The target is formamidopyrimidine-DNA glycosylase from Pithoviruses.

Target sequence: MPEGPEVRNITRKLNIRLAGANLISFDLGDKKSLLQNLTIVNVACRGKLIVFILREEGARGEGASPLYITSSLGMTGSWTQNKGSYTKAVLYTSVGDFYYEDMRGFGKIAIQRTEEELEQRMNKIGFDLLEASLVHAQIPDEQWLSFFNRKSKKKICVFLLEQDKIAGIGNYLRSEILYQAKINPHRIISSLSDKELLLLRDAVQDIIVRAYQSNGLTIKDYVDPEGEKGSFVCSVYGRKVDEQGRKVITEKVSGRSIFYVTEACL

Starting minibinder: MRLFPDGSDFSFLEVALAIAELARRRRAGERPREDYRVERRDGVYRVRMPRGAVPVSRDDLLFFFPEDVLDAIPED

All structures and binding outcomes here are computed predictions, not measurements.

## Mutant 1: R2N and D59R

Binder R2 only grazes target R46 and F127. Binder D59, in helix 2, forms salt bridges with target R8 and R12, packs against L134 and hydrogen-bonds to Y212. When these substitutions enter the starting design, our first reference, predicted binding declines sharply. No reliable pose emerges. Placing a positive charge beside the target's arginines is the likely problem, though R2N may contribute.

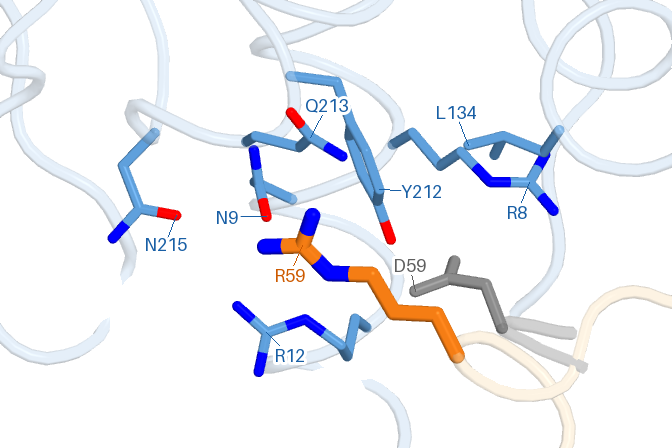
D59R near target R8, R12, L134 and Y212, with the old side chain gray, the new one orange and target residues blue. In every panel, a dashed line is a polar contact in that particular model; a bond that most other predictions lack is treated as absent in the text.

## Mutant 2: L3F

Binder L3, in the N-terminal loop, brushes target Q143. The binder with L3F is predicted to roughly match the reference, which stays. The ring reaches target R46 and N123, but apparently too lightly to matter.

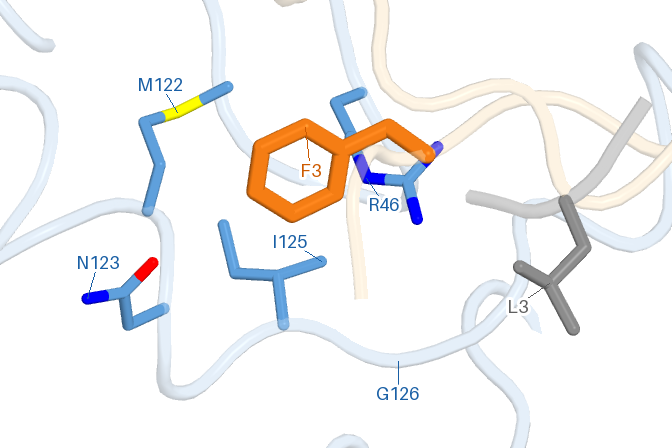
L3F near target R46, M122 and N123, with the old binder laid onto the new pose.

## Mutant 3: L3Q and F12H

L3Q changes the same loop residue, while binder F12, in helix 1, sits against target A44, C45, R46, V51 and M122. With this pair, the modelled interaction is strongly disfavoured. There is no dependable pose. Histidine is smaller and more polar than phenylalanine and probably suits this largely hydrophobic patch poorly, although its effect is not isolated.

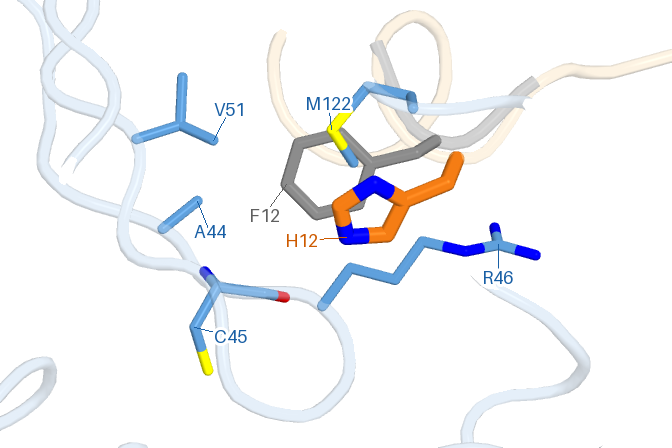
F12H among target A44, C45, R46, V51 and M122, with the mutant laid onto the earlier pose.

## Mutant 4: F12Y and L13N

Binder F12 occupies that patch, and its neighbour L13 lies against target Y68, E115 and L118. Predicted binding by this mutant trails the reference badly. Again the complex cannot be placed with confidence. Both substitutions bring polar groups into nonpolar packing, where shedding water may cost more than they repay.

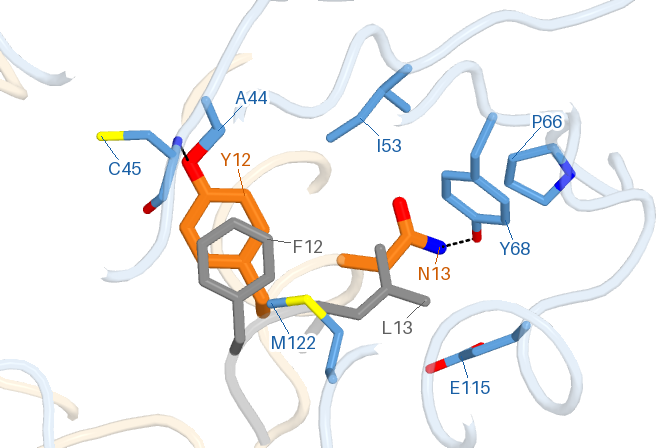
F12Y and L13N near target A44, C45, I53, Y68 and M122.

## Mutant 5: L3F, F4Y and F64H

Binder L3 skims target Q143, F4 has no consistent partner, and F64, in helix 2, rests on target N42. When all three substitutions are introduced, predicted binding improves, and this becomes the reference.

F3 now packs against target R46, Y4 lightly touches F127 and Q143, and H64 stays on N42. Histidine may be a better neighbour for that polar amide. Since L3F alone was neutral, the gain probably needs at least one of the other substitutions.

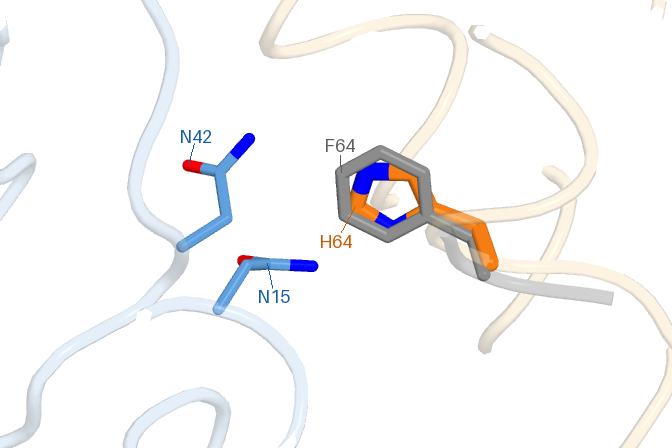
F64H beside target N15 and N42.

## Mutant 6: F3N, A20F and F63S

Binder F3 leans on target R46, and A20 just reaches V41 and N42. Binder F63 covers target T11, R12 and N15, with a backbone hydrogen bond to N15. The binder with these substitutions is predicted to underperform the reference by a wide margin. No credible pose is found. Removing the rings could cost packing, and a bulky residue at 20 could crowd the target.

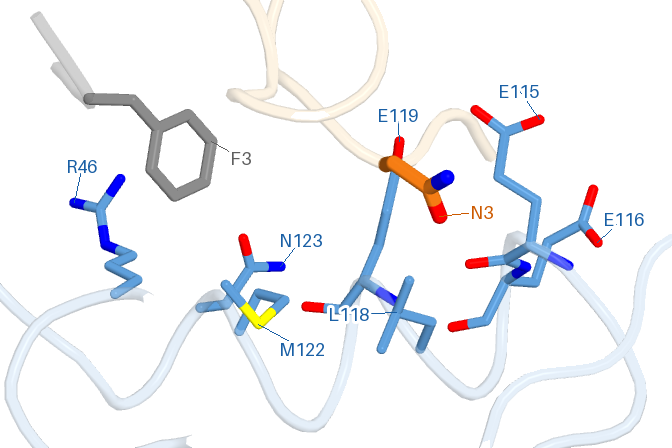
F3N near target R46, M122 and N123, with the mutant laid onto the earlier pose.

## Mutant 7: F3R and D59E

Binder F3 contacts target R46, while D59 pairs with R8 and touches L134 and Y212. In this mutant, the computed interaction is heavily disfavoured.

R3 hardly touches target R46, which shares its charge. E59 keeps Y212 but loses R8 and L134, and nearby binder residues S57 and F63 also lose contacts. Aspartate's length may matter as well as its charge, though F3R confounds the comparison.

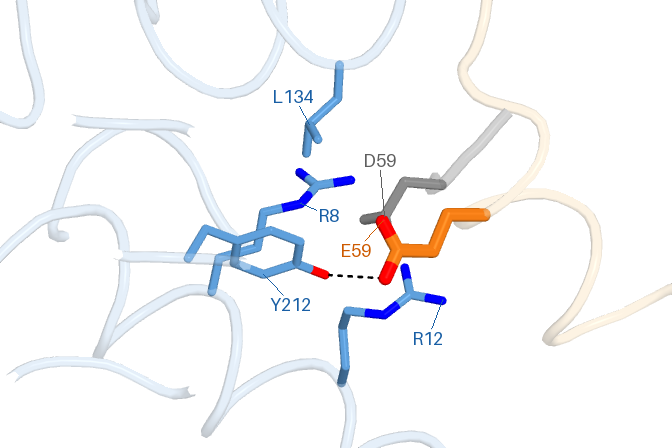
D59E near target R8, R12, L134 and Y212.

## Mutant 8: F63M

Binder F63 lies across target T11, R12 and N15. Predicted binding by the F63M mutant surpasses the reference, so it is carried forward.

M63 packs against target R8 and R12 and keeps the backbone hydrogen bond to N15. Elsewhere, binder A16 gains a backbone hydrogen bond to target N42, while binder D60 loses its salt bridge to R8. Flexible methionine plausibly fits along the arginine side chains better than a rigid ring does.

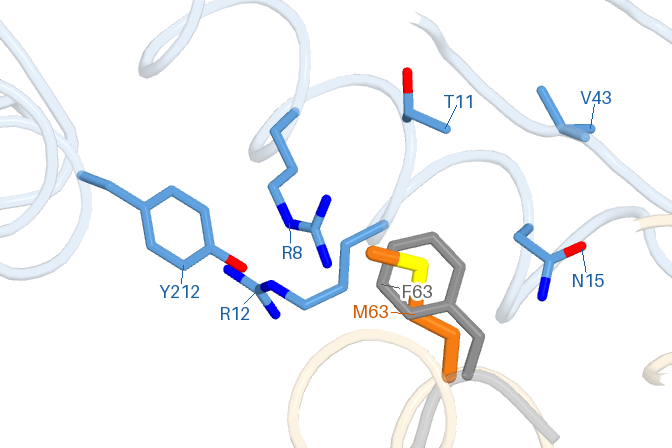
F63M near target R8, T11, R12 and N15.

## Mutant 9: F3T, L13R and V56A

Binder F3 now contacts target R46, M122 and N123. Binder L13 nestles against target I53, Y68, E115 and L118, and V56 grazes E131 and V135. When these substitutions go into the reference, predicted binding falls steeply. The pose is too uncertain to read. Despite nearby target E115, arginine at 13 would put a charge into mostly hydrophobic surroundings, making it a plausible but unproven cause.

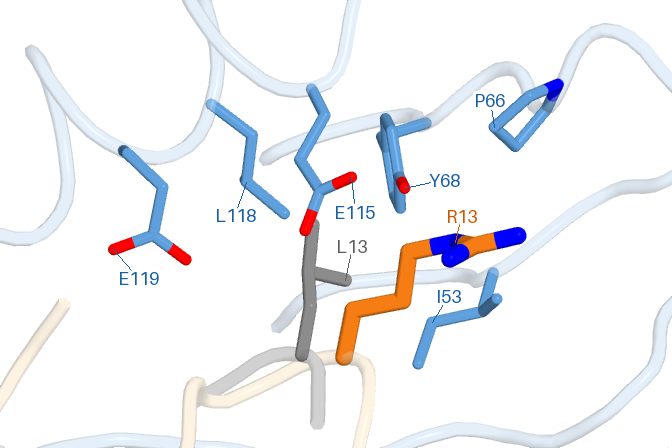
L13R near target I53, Y68, E115 and L118.

## Mutant 10: V54A

Binder V54, in strand 3, makes no lasting contact with the target. The binder with V54A is predicted to underperform the reference. Alanine makes no steady contact either, so the interface does not explain the loss. Valine favours strands and may support the binder's own fold.

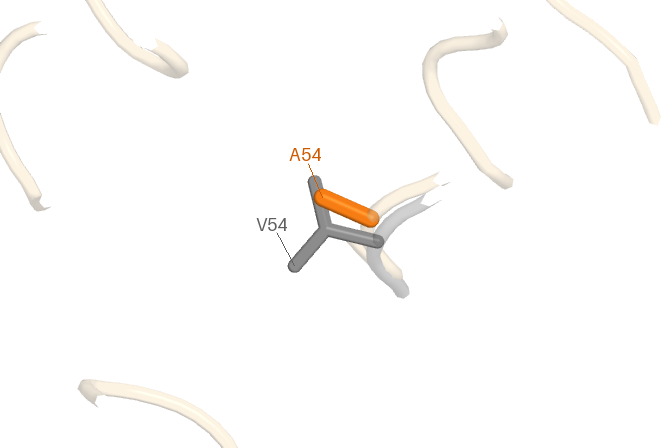
V54A, with no target residue close enough to draw.

## Mutant 11: F12W, L13M and D59N

Binder F12 and L13 hold the patches around target V51 and Y68, and D59 pairs with target R8. With this trio, the modelled interaction is strongly disfavoured.

W12 keeps the old partners and adds a hydrogen bond to target C45's backbone. However, M13 loses target I53 and Y68, and N59 loses R8 and Y212. Binder D60 regains its salt bridge to R8, amid other shifts. The losses at 13 and 59 probably outweigh the gains, and tryptophan cannot be judged separately.

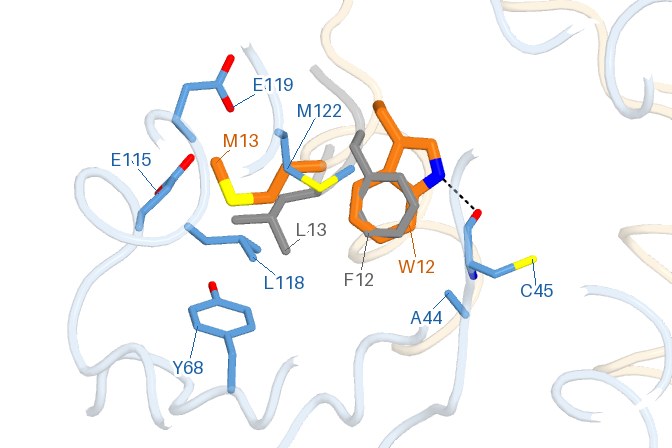
F12W and L13M near target A44, C45, Y68, L118 and M122.

## Mutant 12: F3R, F12L and D59N

Binder F3 and F12 both touch target R46 and M122, while D59 supplies the charge opposite R8. Predicted binding by this mutant falls far behind the reference. No trustworthy pose results. Repulsion at 3, a smaller side chain at 12 and a neutral one at 59 could each contribute.

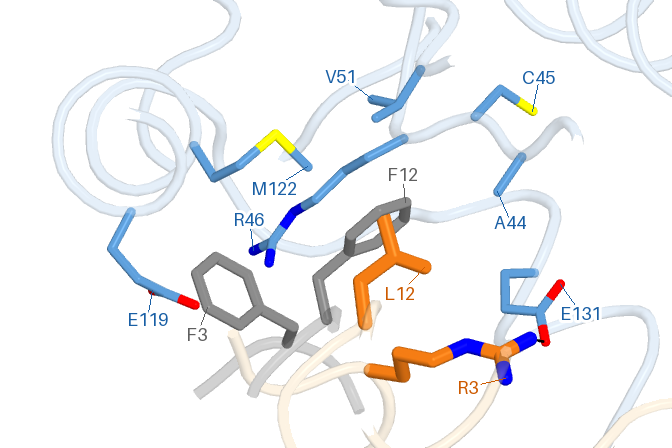
F12L and F3R near target A44, C45, R46, V51 and M122.

## Mutant 13: F3Y

Binder F3 packs against target R46, M122 and N123, with a backbone hydrogen bond to R46. When F3Y is introduced, predicted binding holds about steady, and the reference stays. Y3 retains the packing on R46 and M122 but trades the backbone bond for a hydrogen bond to N123, apparently an even exchange.

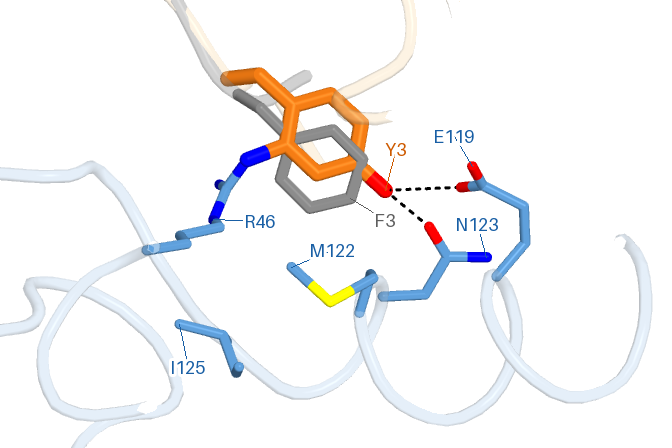
F3Y near target R46, M122 and N123.

## Mutant 14: F3M and D60T

Binder F3 has those same contacts, while binder D60 sits close to target E131, another negative charge. The binder with this pair is predicted to outbind the reference and replaces it.

M3 keeps only the packing against target R46, and T60 hydrogen-bonds to both R8 and E131. Relief of charge repulsion is an attractive explanation, but neither substitution is tested alone.

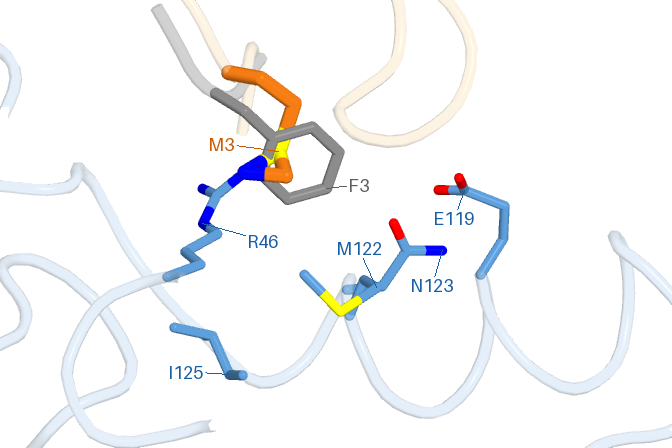
F3M near target R46, M122 and N123.

## Mutant 15: S57N and M63Q

Binder S57, just before helix 2, hydrogen-bonds to target R8 and E131 and packs against L134 and V135. Binder M63 rests on target R12, its backbone bonded to N15. In this mutant, the computed interaction is greatly disfavoured.

N57 loses the bond to target R8 and the backbone bond to E131, and binder D59 slips off L134. Q63 still touches R12 and bonds to N15, and adds packing on I16. The larger residue at 57 may disturb a close-fitting network, though M63Q could share the blame.

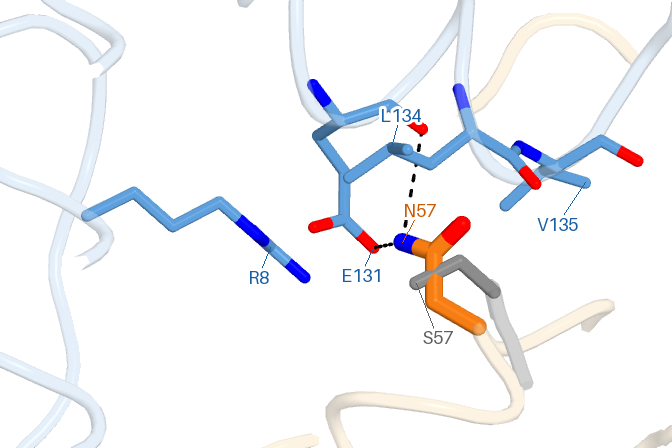
S57N near target R8, E131, L134 and V135.

## Mutant 16: M3S and T60A

Binder M3 lies against target R46, and T60 links R8 and E131. Predicted binding by this mutant resembles that of the reference, which stays.

S3 has no stable contact, and A60 only brushes its neighbours. Neither the packing at 3 nor the hydrogen bonds at 60 therefore seem essential. This fits the idea that mutant 14 gained mainly by removing the acid.

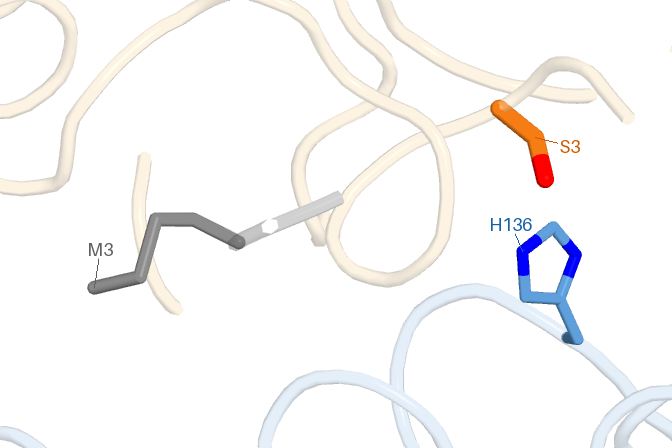
M3S near target H136, with the old binder laid onto the new pose.

## The design and its interface

The best design is mutant 14, which carries L3M, F4Y, D60T, F63M and F64H relative to the start. It is predicted to bind far better, with a confidently modelled interface.

Final sequence: MRMYPDGSDFSFLEVALAIAELARRRRAGERPREDYRVERRDGVYRVRMPRGAVPVSRDTLLMHFPEDVLDAIPED

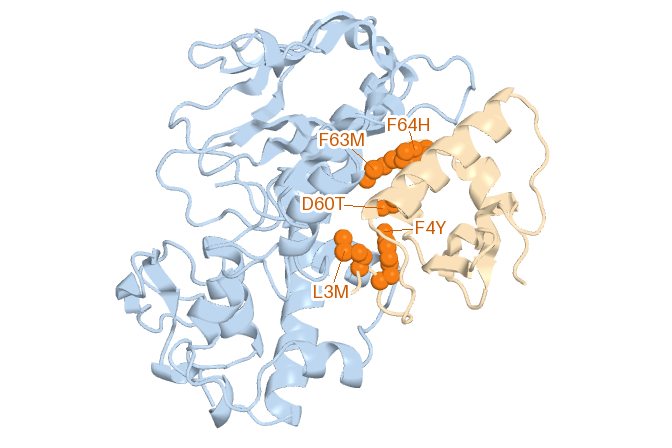
The final complex, with the target pale blue, the binder pale orange and side chains that differ from the start as orange spheres.

On helix 1, the predictions favour keeping binder F12 against target A44, C45, R46, V51 and M122, and binder L13 against I53, Y68, E115 and L118. Around helix 2, they favour a small serine at 57 bonding to target R8 and E131, and aspartate at 59 pairing with R8 and Y212. These preferences come from mutants with several substitutions, so their individual weights are uncertain.

The clearest single gain is methionine over phenylalanine at binder position 63, along target R12. Position 60 appears to prefer a small neutral residue, histidine at 64 is compatible with target N42, and position 3 tolerates varied side chains. The predictions argue against polar or charged residues at 12 and 13, lengthening 57 or 59, losing the negative charge at 59, keeping an acid at 60 beside target E131, and trimming binder V54 to alanine.